Designing a minibinder for a hotdog fold thioesterase

The target is a hotdog fold thioesterase from Bacillaceae.

Target sequence: METNISTIYDRVRTDFETSPFFNLLGFELRSITEDEVILELPIERKLLNTHGSLHGGVYATMIDNIISLKMRSMIGSPVITINLTINYIAPITSGKVIAKAFVYGEGKRTKMGEGVVMDENGKLLAKGSGTFKVIKSKEQ

Starting binder sequence: GRTRVTFTFFEDDELSIFEAFSRAFDLLGLDPSDPGKTFTVTFEYHDDDDDDTLTVTIDYEDN

Computed backbone of the complex, before any changes:
């Protein structure tokens, strides 16, 4: 029983860490456990917009990823995004950003989630919410 | 004031959220990190028999 849950976390971690896009941006999956999933991103020059701030698309990508990571870790099945709404709160130019998510909803085929992106001090930089479709996998 | 602009991307475009965001803000000519504005961005995936689309709606207002 516990071994199956550990295998799910290992698979989710491997799938994300071997993703070309995940590696391109430099995402780091700091934690994936029953209690939390934490995604971090060191801010490097390649991620900055022309004004020297973290590119807004990075926030959207982080929030989409952290919600889906959290969902996959809980459900054991893949999900795809139906919609995602992001509120941009504050810019950042250096350091790193941290993302966390909360998943809710009683549906079998549709799940909802919220994600936040913060700086190292816990200052909220962006917040998003979305709806995701659960895709049936071979293991059900 | 408040402004809302929507962009639609089709099969010929990259459908990643990052690229759609980038394209939409380039077309809009605004910087999402502008401290003088507050942005809300909505991504919606639409699945149709002939067309898969992603819409990006940018809502913004001056602070």
């Amino acid at each position: 029983m516990e071994t199956n849950i550990s295998t799910i976390y290992d698979r989710v971690r491997t799938d994300f860490e071997t993703s070309p896009f995940f590696n391109l941006l430099g995402f780091e999956l700091r934690s994936i456990t029953e209690d939390e999933v934490i995604l971090e991103l060191p801010i490097e020059r390649k991620l900055l917009n022309t004004h020297g701030s973290l590119h807004g698309g990075v926030y959207a990508t982080m929030i989409d990823n952290i919600i889906s990571l959290k969902m996959r870790s809980m459900i054991g099945s893949p999900v795809i995004t139906i919609n995602l709404t992001i509120n941009y709160i504050a810019p950042i130019t250096s350091g790193k950003v941290i993302a966390k998510a909360f998943v809710y909803g009683e549906g079998k085929r549709t799940k909802m989630g919220e994600g936040v992106v913060m700086d190292e001090n816990g200052k909220l930089l962006a917040k998003g919410s979305g709806t995701f479709k659960v895709i049936k996998s071979k293991e059900q | 004031g408040r402004t809302r602009v929507t962009f639609t991307f089709f099969e010929d475009d990259e459908l990643s959220i990052f690229e759609a965001f980038s394209r939409a803000f380039d077309l809009l000519g605004l910087d999402p990190s502008d401290p003088g504005k507050t942005f809300t961005v909505t991504f919606e995936y639409h699945d149709d028999d002939d067309d898969d689309t992603l819409t990006v709606t940018i809502d913004y207002e001056d602070n």

All structures and binding effects here are model predictions, so experiments might show something different.

Q: Binder Y45, on the second strand, rests against target T81 and forms a backbone hydrogen bond with target I82. What does the replacement Y45F do?

A: The modelled interface improves, and this mutant becomes the parent sequence. F45 makes the same contacts, so the hydroxyl seems dispensable, though the contacts do not explain the gain.

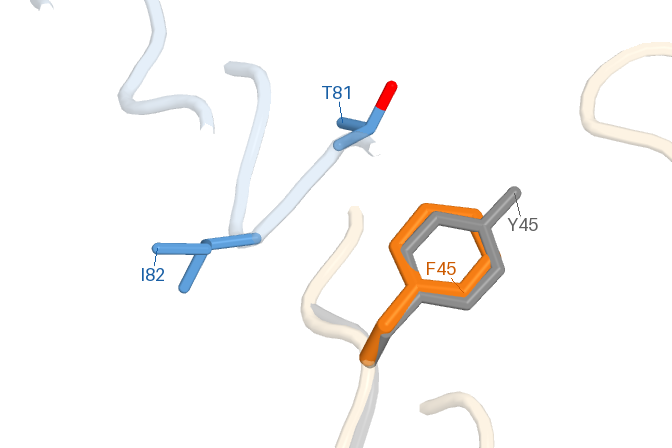
Y45F beside target T81 and I82, with the old side chain gray, the new one orange and target residues blue. Each close-up shows one of several predicted models, with close polar atoms joined by dashes; a bond that most other predictions lack is treated as absent in the text.

Q: Binder S33, in a loop, hydrogen-bonds to target N49, while binder F43, on the second strand, touches target A60 and L84. What follows from S33Y with F43M?

A: The mutant is predicted to bind much worse and is dropped. Y33 trades N49 for target Y59, Y88, A90 and P91, and M43 keeps only a backbone bond to L84. Binder F21 shifts toward A60 and L84, perhaps filling space the old ring left. Either replacement could be responsible.

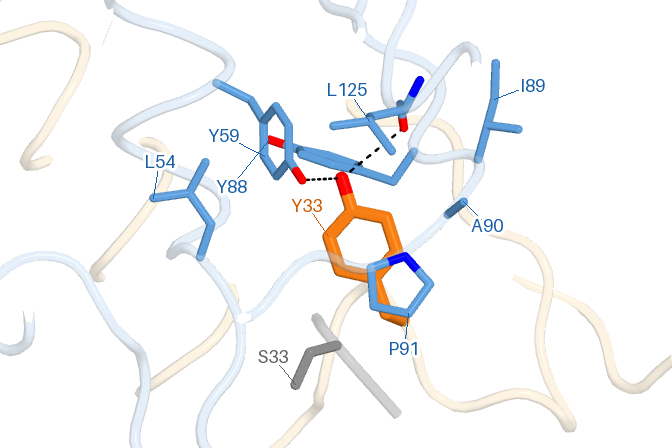
S33Y with target Y59, Y88, A90 and P91.

Q: Binder S22, on the first helix, only grazes target H55 in the parent sequence. How does S22K fare?

A: Predicted binding is essentially unchanged, so the parent sequence stays. K22 finds no lasting partner on the target, which suggests that this position contributes little here.

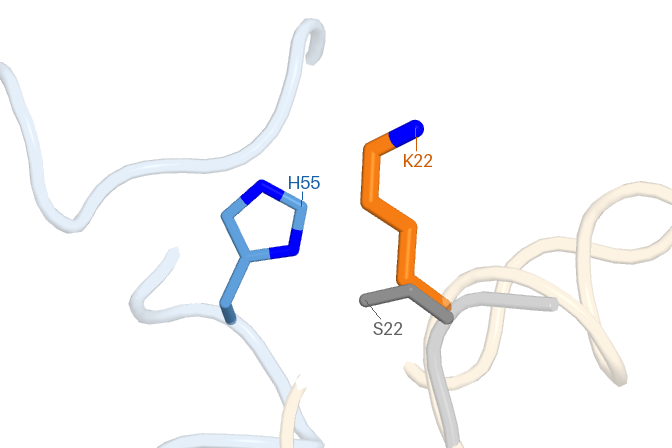
S22K near target H55.

Q: On the second strand, binder F39 shares a backbone hydrogen bond with target Y88, and binder E44 brushes target I82 and N83. What about F39K plus E44L?

A: The modelled interface deteriorates sharply, and neither replacement is kept. The binder can no longer be placed reliably. Side-chain replacements leave backbone bonding groups intact, so the trouble may lie in how the strand is supported, but the cause is unresolved.

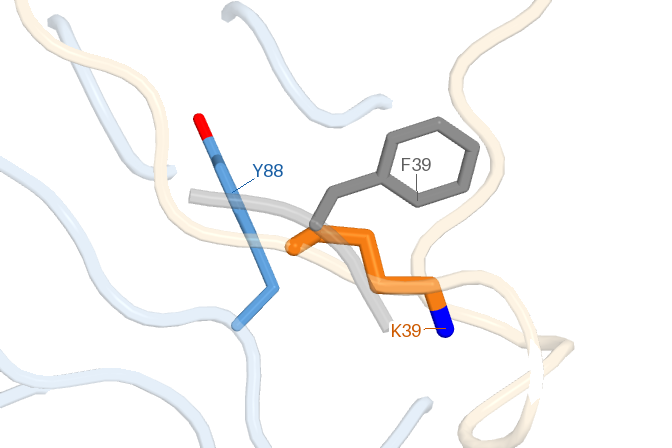
F39K beside target Y88.

Q: Binder I17, on the first helix, lies against target A60 and D64. What happens with I17R?

A: This replacement is predicted to strengthen binding and joins the parent sequence. R17 forms a salt bridge with D64, probably suiting that acidic group better than a hydrocarbon does. Binder E14 also gains contacts with target S19, F21 and F22, while binder F18 and F21 leave target H55.

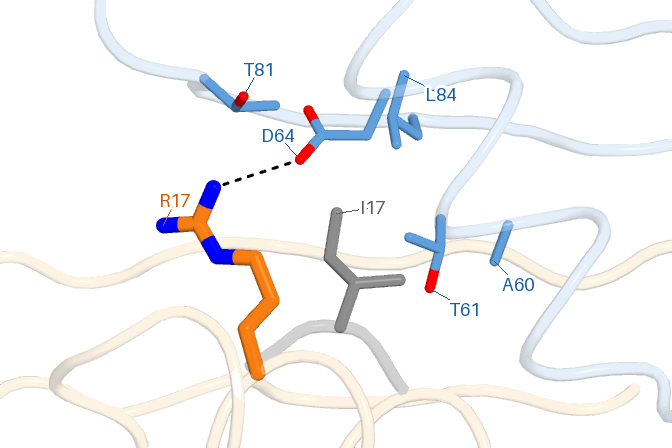
I17R with target A60, T61 and D64.

Q: Binder R17 now pairs with target D64, and binder S22 skims target H55 and G57. What is the effect of R17I with S22A?

A: The modelled interaction gets weaker, and the parent sequence stands. I17 returns to A60 and D64 without a salt bridge, binder E14 loses its new contacts, and A22 hardly reaches H55. Reversing the previous replacement probably accounts for the decline, although S22A may contribute.

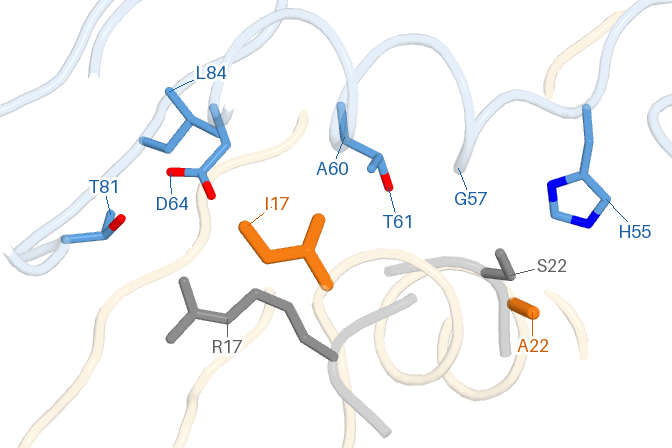
R17I and S22A with target H55, G57, A60 and D64.

Q: Binder S22 still makes only glancing contact with target H55 and G57, while binder F43 sits against target A60, L84 and I86. What do S22K and F43Y do together?

A: The mutant is predicted to bind better, and both replacements carry forward. K22 now leans on H55. Y43 keeps the ring's contacts and adds a hydrogen bond to target Y88, although binder T42 loses its bond to target T85. The new hydroxyl is a plausible source of the gain, but S22K was neutral only in an earlier parent sequence and may help here.

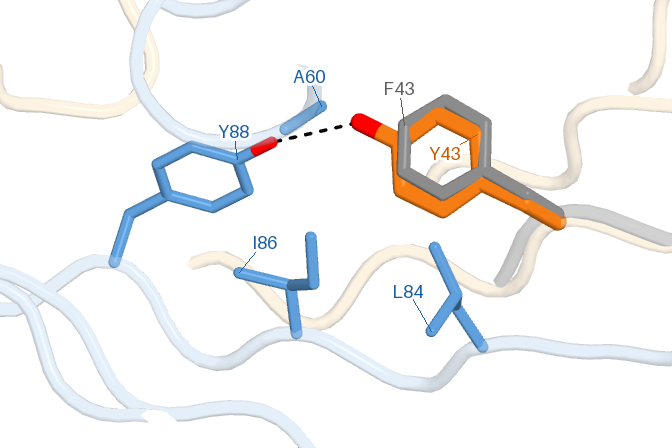
F43Y among target A60, L84, I86 and Y88.

Q: Binder Y43 spans target A60, L84 and I86 and hydrogen-bonds to target Y88. How does Y43L compare?

A: Binding is predicted to weaken, so tyrosine stays. L43 touches only L84, and the salt bridge from binder R17 to target D64 disappears too. Leucine is hydrophobic but apparently too short to span this surface, and it has no hydroxyl to offer Y88.

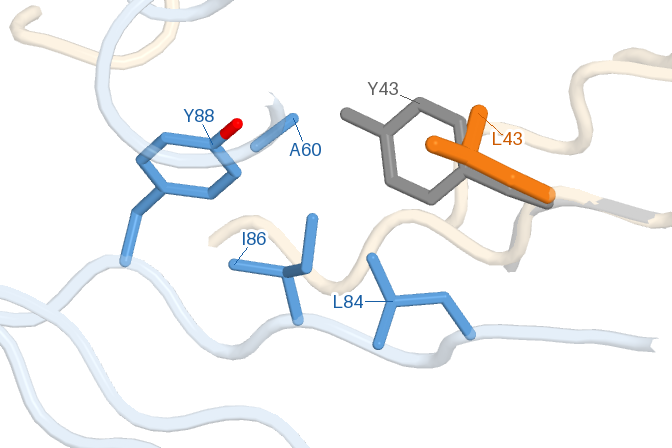
Y43L among target A60, L84, I86 and Y88.

Q: Binder F45 covers target T81, I82 and L84, with a backbone bond to I82. What comes of F45V?

A: The modelled interface deteriorates severely, with no dependable placement of the binder, and F45 is retained. Valine generally suits strands, but both tyrosine and phenylalanine do better here, so the site probably needs the reach of a ring.

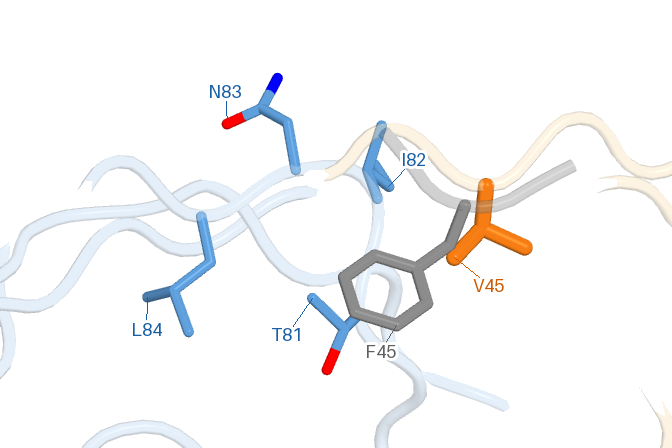
F45V beside target T81, I82 and L84.

Q: In the binder's loop, D31 hydrogen-bonds to target N49, and S33 touches target P91. What happens with D31E and S33H?

A: The modelled interaction gets much weaker, and the pair is discarded. E31 bonds to target H51 instead of N49. H33 reaches target Y59, I89, A90 and P91, bonding to the A90 backbone, while binder F25 loses target H55. The longer side chains may displace the loop and nearby helix, though their effects cannot be separated.

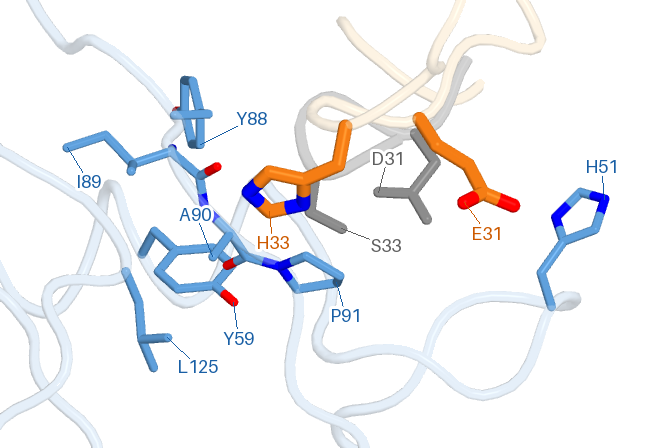
D31E and S33H with target H51, Y59, I89, A90 and P91.

Q: Binder S33 meets the target at P91. What does S33F do alone?

A: This mutant is predicted to bind worse and is set aside. F33 spreads over target Y59 and Y88 through P91, but binder D31 loses its bond to target N49 and binder P32 leaves target G56. A bulky residue here seems to gain contact at its neighbours' expense, consistent with the tyrosine and histidine mutants.

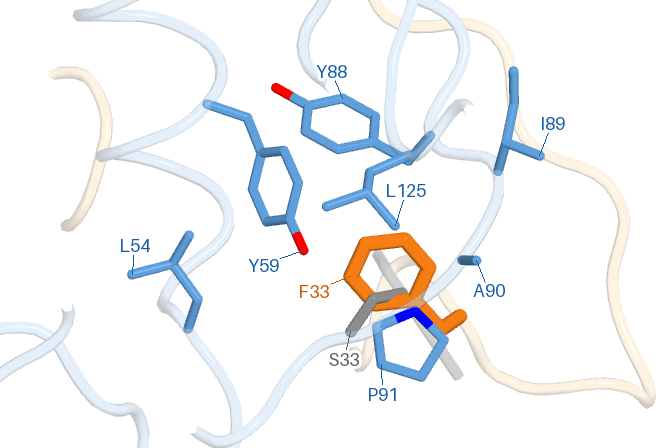
S33F with target Y59, Y88, I89, A90 and P91.

Q: Binder R17 holds its salt bridge to target D64, and binder D31 its hydrogen bond to target N49. What results from R17E with D31E?

A: The pair is predicted to weaken binding greatly, leaving the parent sequence in place. E17 puts a negative charge beside D64, and E31 touches target H51 without bonding to N49. Binder E14, L15 and F18 also lose contacts. Repulsion is a likely factor, but D31E may share the cost.

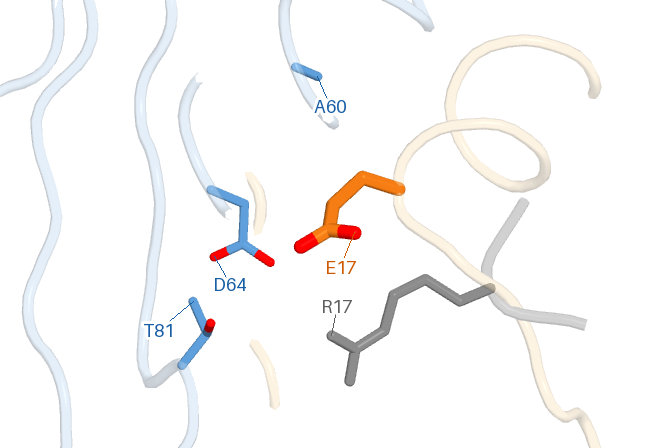
R17E near target A60 and D64, with the old binder laid onto the new pose.

Q: Binder F18, on the first helix, nestles against target F21, L25, G57 and V58. How does F18K fare?

A: The mutant is predicted to bind far worse and is not kept. No convincing bound arrangement emerges. Lysine would remove the ring and bring a charge into a nonpolar patch, which probably explains the loss.

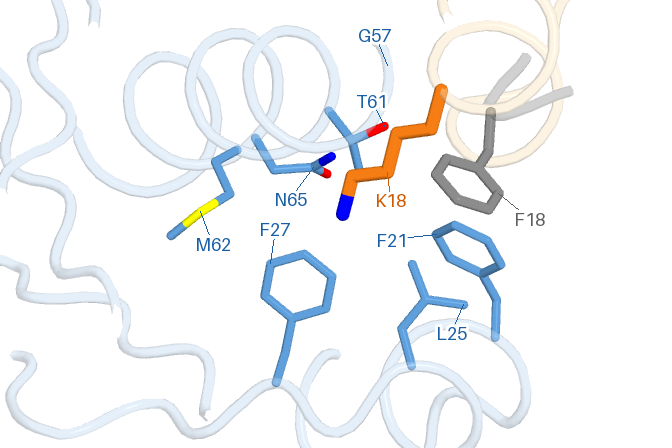
F18K near target F21, L25 and G57, with the mutant laid onto the earlier design's pose.

Q: Binder R17 reaches the acidic side chain of target D64. What is the effect of R17L?

A: The modelled interaction becomes much weaker, so arginine remains. L17 touches target A60 and D64 but cannot form a salt bridge, and binder E14, L15 and F18 lose contacts with target F21 or L25. As with isoleucine and glutamate, the helix appears to sit differently without arginine's charge pairing.

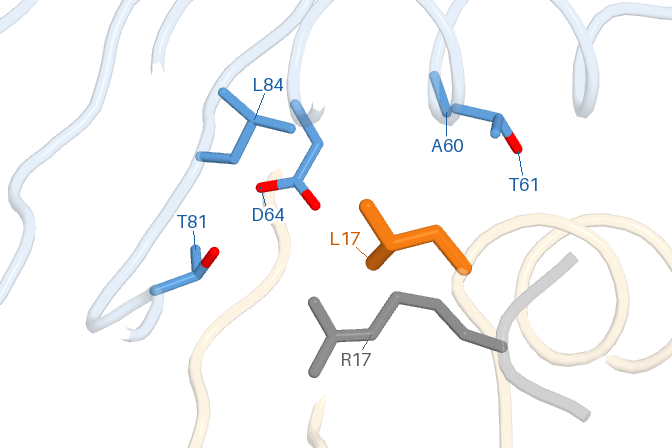
R17L with target A60, T61 and D64.

Q: Binder F21 lies over target G57, A60 and T61, and binder Y43 contacts target A60, L84, I86 and Y88. What about F21I with Y43K?

A: The modelled interface deteriorates greatly, and both replacements are dropped. The binder's position becomes uncertain. Removing both rings around A60 while adding a charge may undo the hydrophobic centre of the interface, but neither replacement is tested alone.

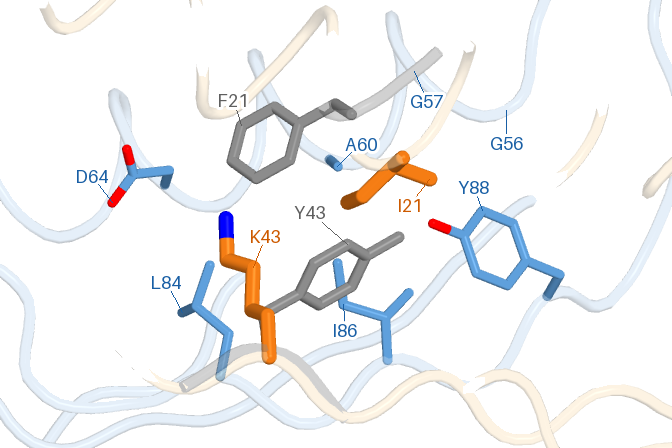
F21I and Y43K near target G57, A60, L84, I86 and Y88, with the mutant laid onto the earlier design's pose.

Q: Binder F25, on the first helix, fits against target H55, G56 and Y88. What does F25L do?

A: It is predicted to weaken binding substantially, and phenylalanine stays. Of those partners, L25 keeps only G56, and new contacts from binder D31, P32 and F39 do not compensate. A flat ring probably bridges the target's histidine and tyrosine in a way leucine cannot.

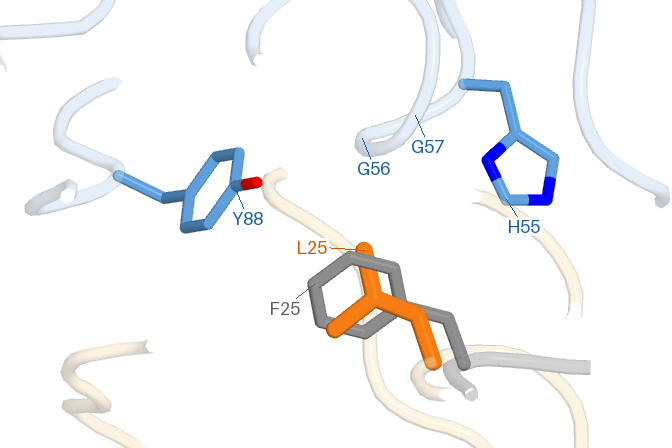
F25L with target H55, G56 and Y88.

The best design overall carries I17R, S22K, F43Y and Y45F. It is predicted to bind far better than the starting binder, and its interface is modelled with confidence.

Final binder sequence: GRTRVTFTFFEDDELSRFEAFKRAFDLLGLDPSDPGKTFTVTYEFHDDDDDDTLTVTIDYEDN

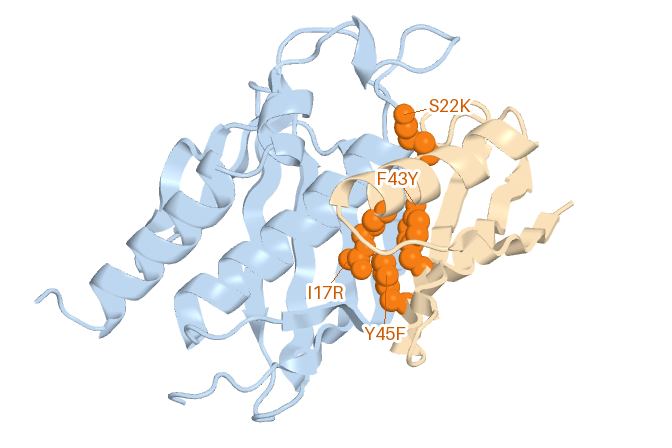
The final complex, with the target pale blue, the binder pale orange and side chains that differ from the start as orange spheres.

For this target, the predictions favor a binder strand whose backbone pairs with target I82, L84 and I86, alongside a helix rich in aromatic residues. On the strand, they favor tyrosine at position 43, reaching target A60 and Y88, and phenylalanine at 45, over target T81. On the helix, they favor arginine at 17 opposite target D64, phenylalanine at 18 against target F21 and L25, and phenylalanine at 25 between target H55 and Y88. Binder F21, K22 and D31 are reasonable to keep, though the evidence for them comes from paired replacements.

The predictions argue against smaller aliphatic side chains at binder positions 25, 43 and 45, lysine at 18, and hydrophobic or acidic residues at 17. They also favor leaving serine at 33, where bulky rings add contacts yet accompany weaker predicted binding.